Biochemist: The target is the putative ATP-binding protein of insertion sequence IS5376 from Aminivibrio, and the binder is a nanobody.

Target sequence: MELASCNYIPHARNIIIIGPTGAGKSYLAQALGQSACRRLLPTRYIQLSDLLDELKMAREKSMETFYRVRKAFTKVRVLIIDEWLLFPITEEDAQLLLWIIDRRHSHQSTIIASQYEPAEWLDQIPIPVAAEAITDRLAAQAYKIIIRGNTSKRLVG

Starting nanobody: QVQLVESGGGLVQAGGSLRLSCAASGITISSYSFGWYRQAPGKERELVAGIIPETGLTYYADSVKGRFTISRDNAKNTVYLQMNSLKPEDTAVYYCAAYPNRNRKNGYWGQGTQVTVSS

Structure prediction before any mutation:
């Protein structure tokens, strides 16, 4: 597999790492991020809850701060979102995520680490139109890596 | 009690335009998310455009982006789909669906309107 070569990034394809808690998803996500950084591609790693908190805190400061922070998440070449949907999200959260993810689609690559398969996201994300849109934007053309709680990995493209 | 009524479908030549309307009664559209879906013969329904009324955030499938525009008129309680640069591949029955924010299973659906694009 050539994911460590960063070939997914010029094509704006995403990577979804799926597996149980403690299976090594965060380690793999960070290793992929290190490969992008070695090629001088701007990369941001963040847990979903922290991403949402950062946006909300920025908005409390000012709309100018909010737009700047949202733009940063939208434009970074590689965004790694760990602990995807580990905790429940609100309708406001779903709308913030849809805005960012839709605008990243076909322009920047996103790496998702989650215990849930994409089909399960439809039940975890409030606002059904947003759930379908987010899932399509992230997963339709993604490379999928399944980790089963041992050292074995399965890449599905 | 709740009704969604689609209109504006028909036969059009490739490259042409149609505007679909989804007139709602029994709900206030500002409280619901809306999707336009289409279903071609032998295929599953697909979401082609969506709108979230609170923010006005929209979504478009890649196959229609740049050609289709979803919009709403709260005064007329109506959601629209403007379809430009139509292709034969756009031929389908088009459905409007309205959802309470969290409950996909209790969504309301219209009867559908046929769009046929000739080459």
């Amino acid at each position: 597999m050539e994911l460590a070569s960063c070939n997914y990034i010029p094509h704006a394809r995403n990577i979804i790492i799926i597996g149980p808690t403690g299976a090594g998803k965060s380690y793999l996500a960070q290793a992929l991020g290190q490969s992008a950084c070695r090629r001088l591609l701007p990369t941001r790693y963040i847990q979903l809850s922290d991403l949402l908190d950062e946006l909300k805190m920025a908005r409390e400061k000012s709309m100018e701060t909010f737009y700047r922070v949202r733009k940063a998440f939208t434009k970074v070449r590689v965004l790694i979102i760990d602990e995807w949907l580990l905790f429940p999200i609100t309708e406001e959260d779903a709308q913030l995520l849809l805005w960012i993810i839709d605008r990243r689609h076909s322009h920047q690559s996103t790496i998702i680490a989650s215990q849930y398969e994409p089909a399960e996201w439809l039940d975890q994300i409030p606002i059904p139109v947003a759930a379908e849109a987010i899932t399509d934007r992230l997963a339709a053309q993604a490379y999928k890596i399944i980790i089963r709680g041992n050292t074995s990995k399965r890449l599905v493209g | 009690q709740v009704q969604l009524v689609e209109s504006g479908g028909g036969l059009v030549q490739a490259g042409g335009s149609l505007r679909l309307s989804c007139a709602a009664s029994g709900i206030t559209i500002s409280s619901y998310s809306f999707g336009w879906y289409r279903q071609a013969p032998g295929k599953e329904r697909e979401l082609v455009a969506g709108i979230i009324p609170e923010t006005g955030l929209t979504y478009y499938a890649d196959s229609v982006k740049g050609r289709f525009t979803i919009s709403r008129d709260n005064a007329k309680n109506t959601v629209y789909l403007q379809m430009n640069s139509l292709k034969p591949e756009d031929t389908a029955v088009y459905y409007c669906a309205a959802y309470p924010n969290r409950n996909r299973k209790n969504g309301y659906w219209g009867q559908g309107t046929q769009v046929t694009v000739s080459s």

Where is the site?

Structural biologist: It covers helices and loops around target residues I89 to H105 and Q124 to R137. Numbering is sequential along each chain, not by an antibody scheme. The structures are predicted, and every binding outcome is computed from them rather than measured.

Biochemist: In the binder's CDR1, S33 rests against target V129, which F34 only grazes. With S33M/F34Y, is binding tightened or loosened?

Structural biologist: Greatly loosened, by the prediction. No reliable pose emerges, perhaps because there is little room for added bulk. The starting design remains our template, the best so far.

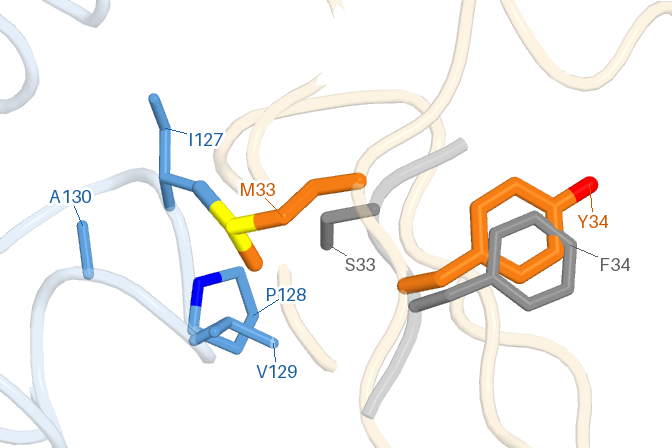
S33M/F34Y beside target I127 to A130, with old side chains gray, new ones orange and target residues blue. Here and below, any dashes link polar atoms that lie close in one sampled model; some don't hold up in repeat predictions, and the text doesn't count them.

Biochemist: CDR3's R102 skims target E91, P126 and P128. What would you anticipate from F34V/R102Y?

Structural biologist: A predicted improvement. V34 still hardly reaches target V129, while Y102 settles against P126. A ring on proline may help, though neither mutation is tested alone. Both enter the template.

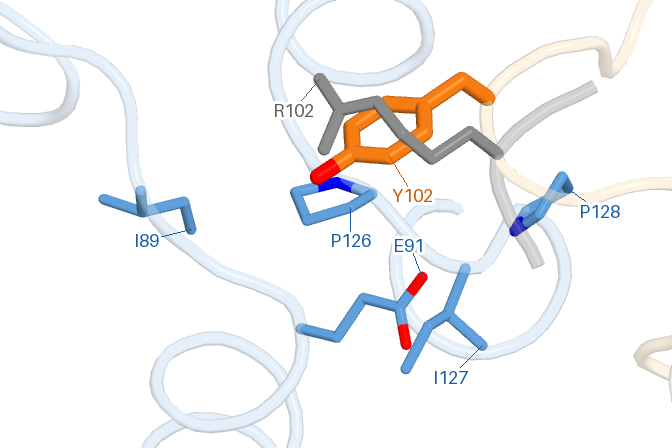
R102Y near target E91, P126 and P128.

Biochemist: CDR2's P53 brushes target I127. Tell me whether P53G gains or loses affinity.

Structural biologist: It gains predicted affinity and is kept. G53 grazes target Q95, and binder L47 now meets V129, while binder S33, Y102 and R104 lose packing on V129, P126 and L122, respectively. Glycine's flexibility may let the nanobody reseat.

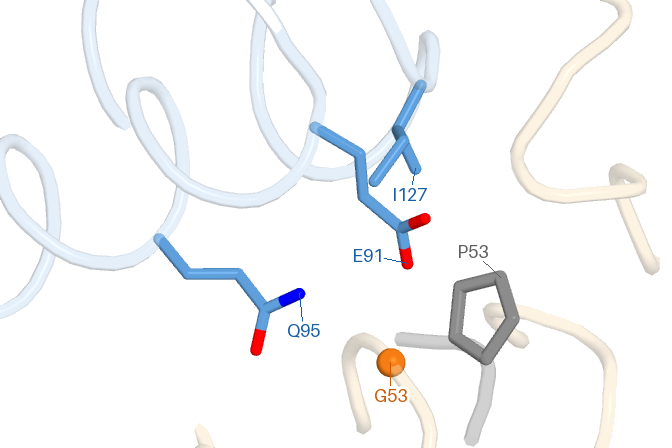
P53G with target E91, Q95 and I127.

Biochemist: CDR2's T55 hydrogen-bonds to target Q95, and binder Y102 now lacks a steady partner. Does T55Q/Y102V tighten or loosen binding?

Structural biologist: It tightens it in the model, so both carry forward. Q55 makes no lasting contact, V102 skims target E91, and binder I52 trades target A130 for L98. These contacts don't clearly explain the gain.

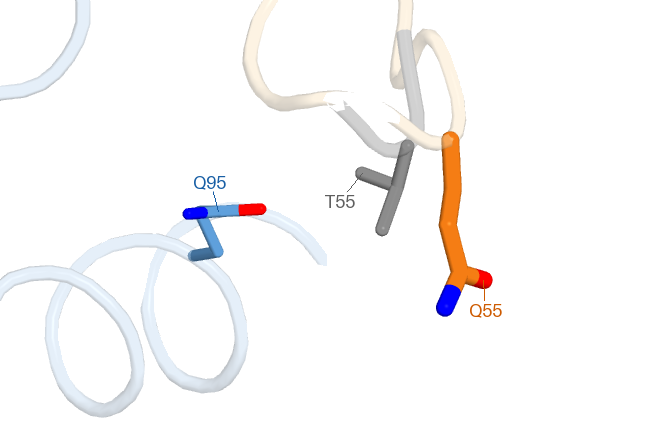
T55Q beside target Q95.

Biochemist: Binder S33 now grazes target I127 and V129, while CDR3's Y99 lies against P128. What would you expect from S33T/Y99R?

Structural biologist: A steep predicted decline, with no dependable pose. Arginine's charge may suit this nonpolar patch poorly, but S33T could share the blame.

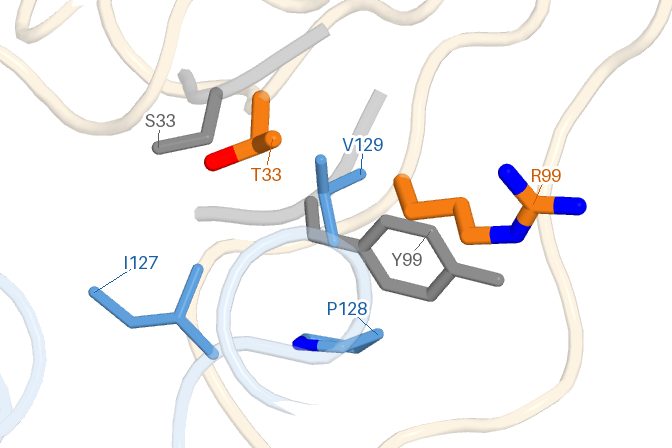
S33T/Y99R near target I127, P128 and V129.

Biochemist: In CDR2, G50 brushes target V129, while Y59 contacts A133 and R137 and hydrogen-bonds to D136. Does G50I/Y59W gain or lose affinity?

Structural biologist: It is predicted to lose heavily, and it cannot be placed with confidence. Both mutations add bulk, so either might crowd the interface.

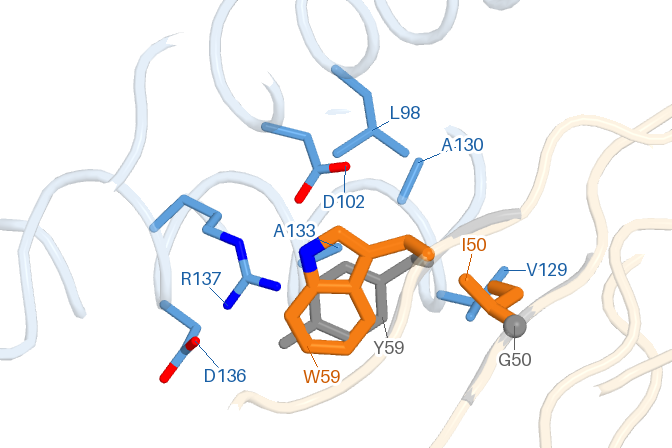
G50I/Y59W laid onto the template's pose, near target V129, A133, D136 and R137.

Biochemist: Binder Y99 sits against target P128, and binder P100 just reaches I127. With Y99F/P100G, is binding tightened or loosened?

Structural biologist: Loosened, by the look of the prediction. F99 covers target P128 and V129, but G100 has no steady contact. Binder N103 loses a backbone hydrogen bond to target E91, and binder R104 leaves P126. Removing proline may slacken CDR3, although the lost hydroxyl could also matter.

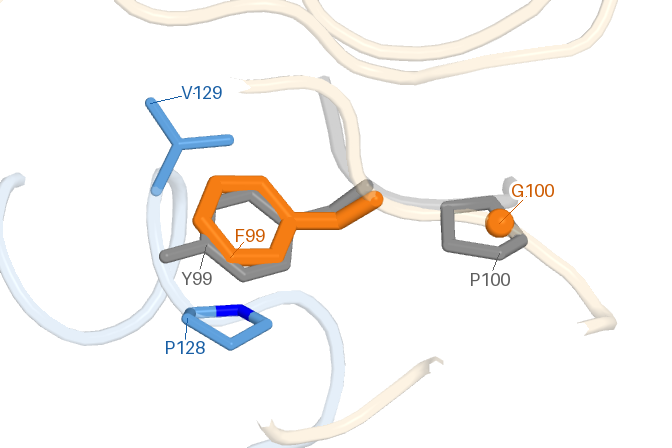
Y99F/P100G with target P128 and V129.

Biochemist: CDR2's L57 nestles against target L98 and W99. What do you anticipate from L57I?

Structural biologist: A decline in computed binding. I57 keeps both partners and adds target D102, but hydrogen bonds from binder Y59 to D136 and binder D62 to H105 disappear. Branching nearer the backbone may displace its neighbours.

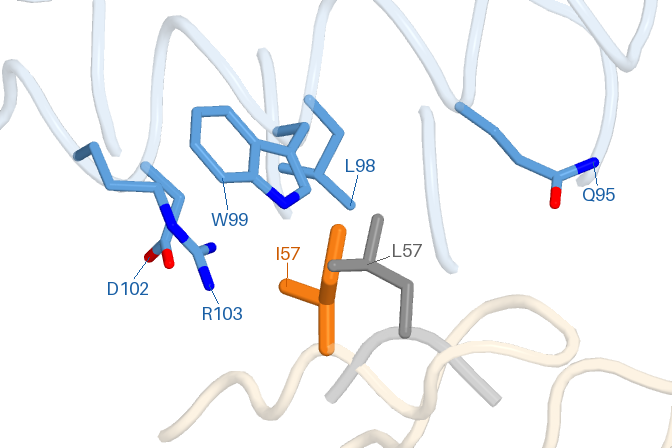
L57I beside target L98, W99 and D102.

Biochemist: CDR2's T58 skims target D102, and CDR3's N101 grazes E91 and I127. Tell me whether T58H/N101Y gains or loses affinity.

Structural biologist: It loses much of its predicted affinity and finds no convincing pose. The larger rings may not fit, but the cause is unresolved.

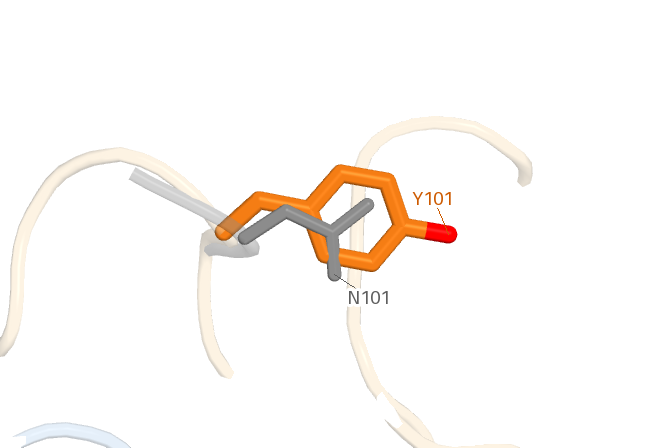
N101Y, with no target residue near enough to draw.

Biochemist: Binder G53 lightly touches target Q95. Does G53V tighten or loosen binding?

Structural biologist: It loosens modelled binding sharply. V53 has no stable partner, and binder L47 leaves target V129, though binder Y37 gains packing on E132. Glycine beats both proline and valine, suggesting this position needs smallness or backbone freedom.

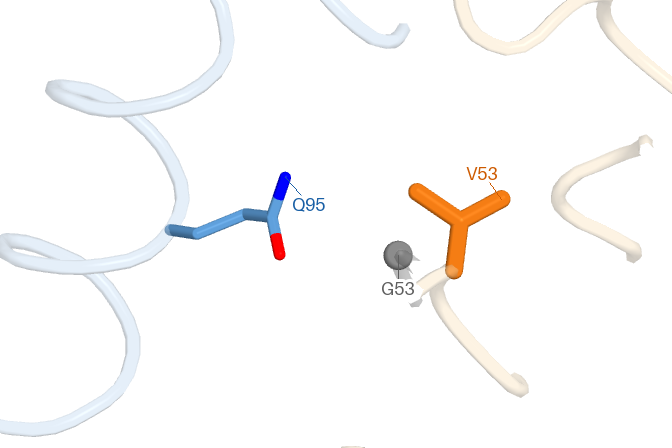
G53V near target Q95.

Biochemist: Binder Y59 engages target A133, D136 and R137. What would you expect from Y59G?

Structural biologist: A large predicted decline, without a trustworthy pose. Glycine removes both ring and hydroxyl, probably leaving that target helix uncovered.

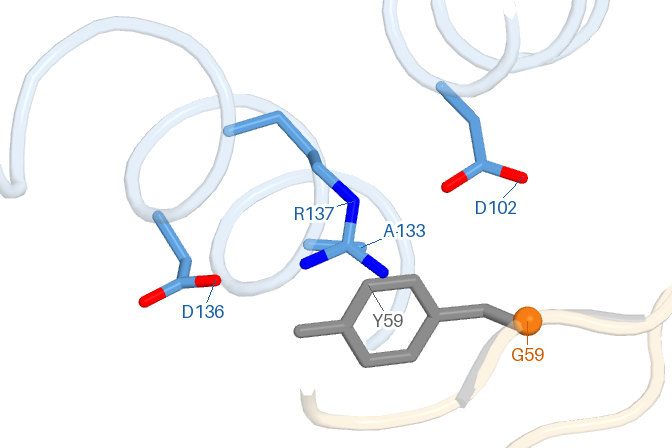
Y59G laid onto the template's pose, beside target A133, D136 and R137.

Biochemist: CDR2's I52 presses against target Q95, L98 and V129. Does I52D gain or lose affinity?

Structural biologist: Predicted affinity falls a long way, and no reliable pose remains. Burying a carboxylate among mostly nonpolar side chains is probably too costly.

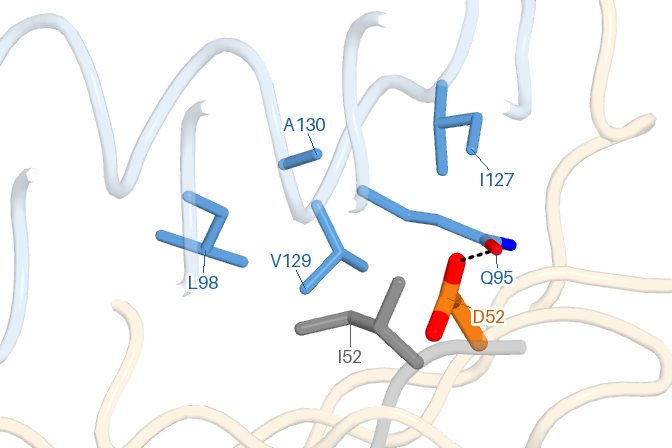
I52D among target Q95, L98, I127 and V129.

Biochemist: Binder N101 only brushes target E91 and I127. With N101T, is binding tightened or loosened?

Structural biologist: Much loosened, according to the prediction. T101 makes the same faint contacts, so they don't explain it. The template stays unchanged.

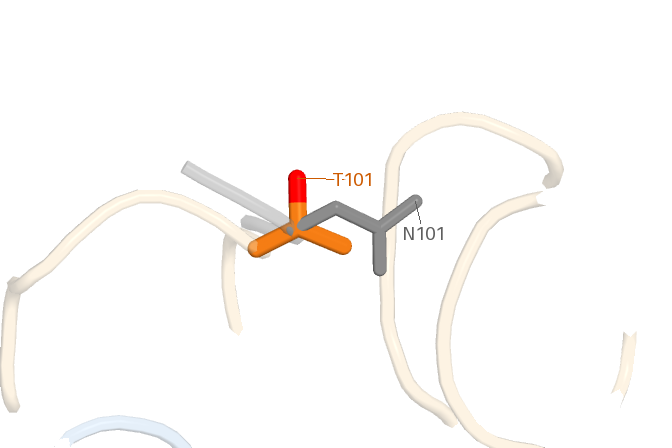
N101T, with no target residue within drawing range.

Biochemist: Binder Y59 still contacts target A133 and R137 and hydrogen-bonds to D136. What do you anticipate from Y59W alone?

Structural biologist: A predicted improvement, and it joins the template. W59 gives up the hydrogen bond but spreads across target D102, A133, D136 and R137, so broader packing seems to outweigh it. This also implicates G50I, alone or in combination, in the earlier loss.

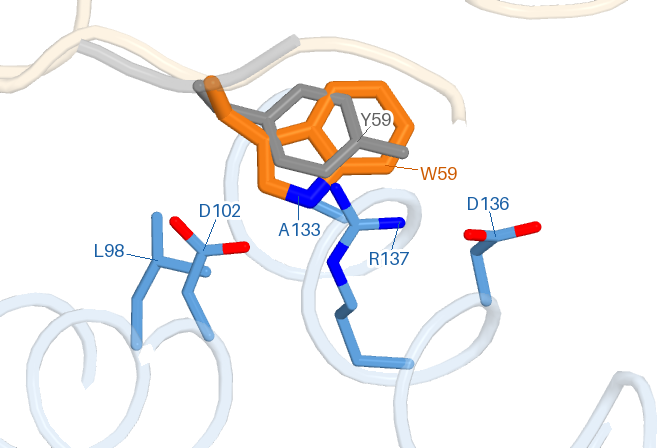
Y59W with target D102, A133, D136 and R137.

Biochemist: Binder L57 lies against target L98 and W99, and CDR3's N103 skims E91. Tell me whether L57I/N103S gains or loses affinity.

Structural biologist: It loses predicted affinity. I57 exchanges its nonpolar partners for target Q95, while S103 still skims E91. That fits the earlier preference for leucine, though N103S may contribute.

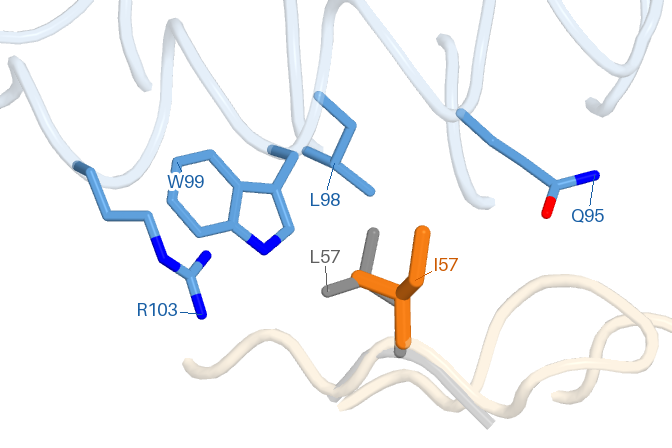
L57I near target Q95, L98 and W99.

Biochemist: Binder I52 now contacts target Q95, L98, I127, V129 and A130, while binder W59 spans D102, A133, D136 and R137. Does I52V/W59Y tighten or loosen binding?

Structural biologist: It greatly loosens predicted binding. V52 no longer packs against target I127 or A130, and Y59 regains its hydrogen bond but gives up packing on D102. Both side chains shrink, so reduced coverage is the likely cost.

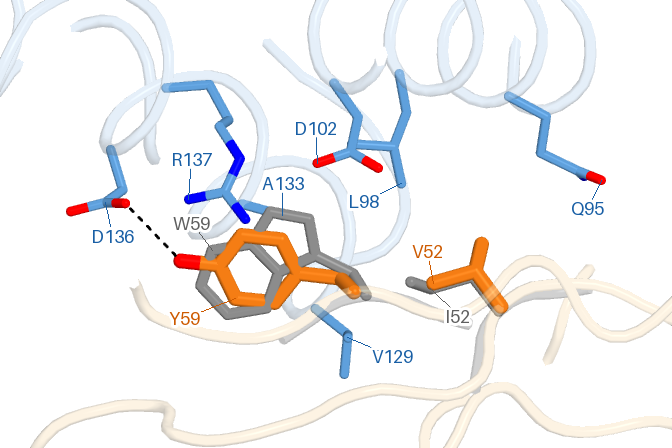
I52V/W59Y with target L98, D102, V129, D136 and R137.

Biochemist: Which design comes out best overall?

Structural biologist: The template carrying F34V/P53G/T55Q/Y59W/R102V, which has a confidently modelled interface and is predicted to bind far better than the start.

Final nanobody: QVQLVESGGGLVQAGGSLRLSCAASGITISSYSVGWYRQAPGKERELVAGIIGEQGLTWYADSVKGRFTISRDNAKNTVYLQMNSLKPEDTAVYYCAAYPNVNRKNGYWGQGTQVTVSS

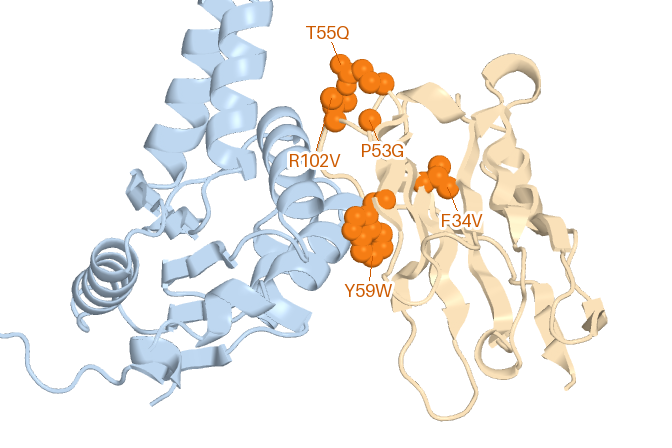
The whole final complex, with the target pale blue, the binder pale orange and the changed side chains as orange spheres.

Biochemist: So what does this target want from a binder?

Structural biologist: The predictions favor a largely nonpolar CDR2 face: isoleucine at 52 among target L98, I127, V129 and A130, leucine at 57 against L98 and W99, and a large aromatic at 59, preferably tryptophan, over A133, D136 and R137. Glycine suits 53, apparently for loop shape.

Around that core, binder Y99 covers target P128 and V129, and binder R104 meets P126. In the framework, L47 rests on target V129, E132 and A133, Y60's backbone hydrogen-bonds to R137, and acidic D62 pairs with R137 and hydrogen-bonds to H105.

The predictions disfavor aspartate at binder position 52, valine at 53, isoleucine at 57, glycine at 59 and threonine at 101. Added bulk at 33, 34, 50 or 58, arginine at 99 and glycine at 100 also look risky, though that evidence comes only from paired mutations.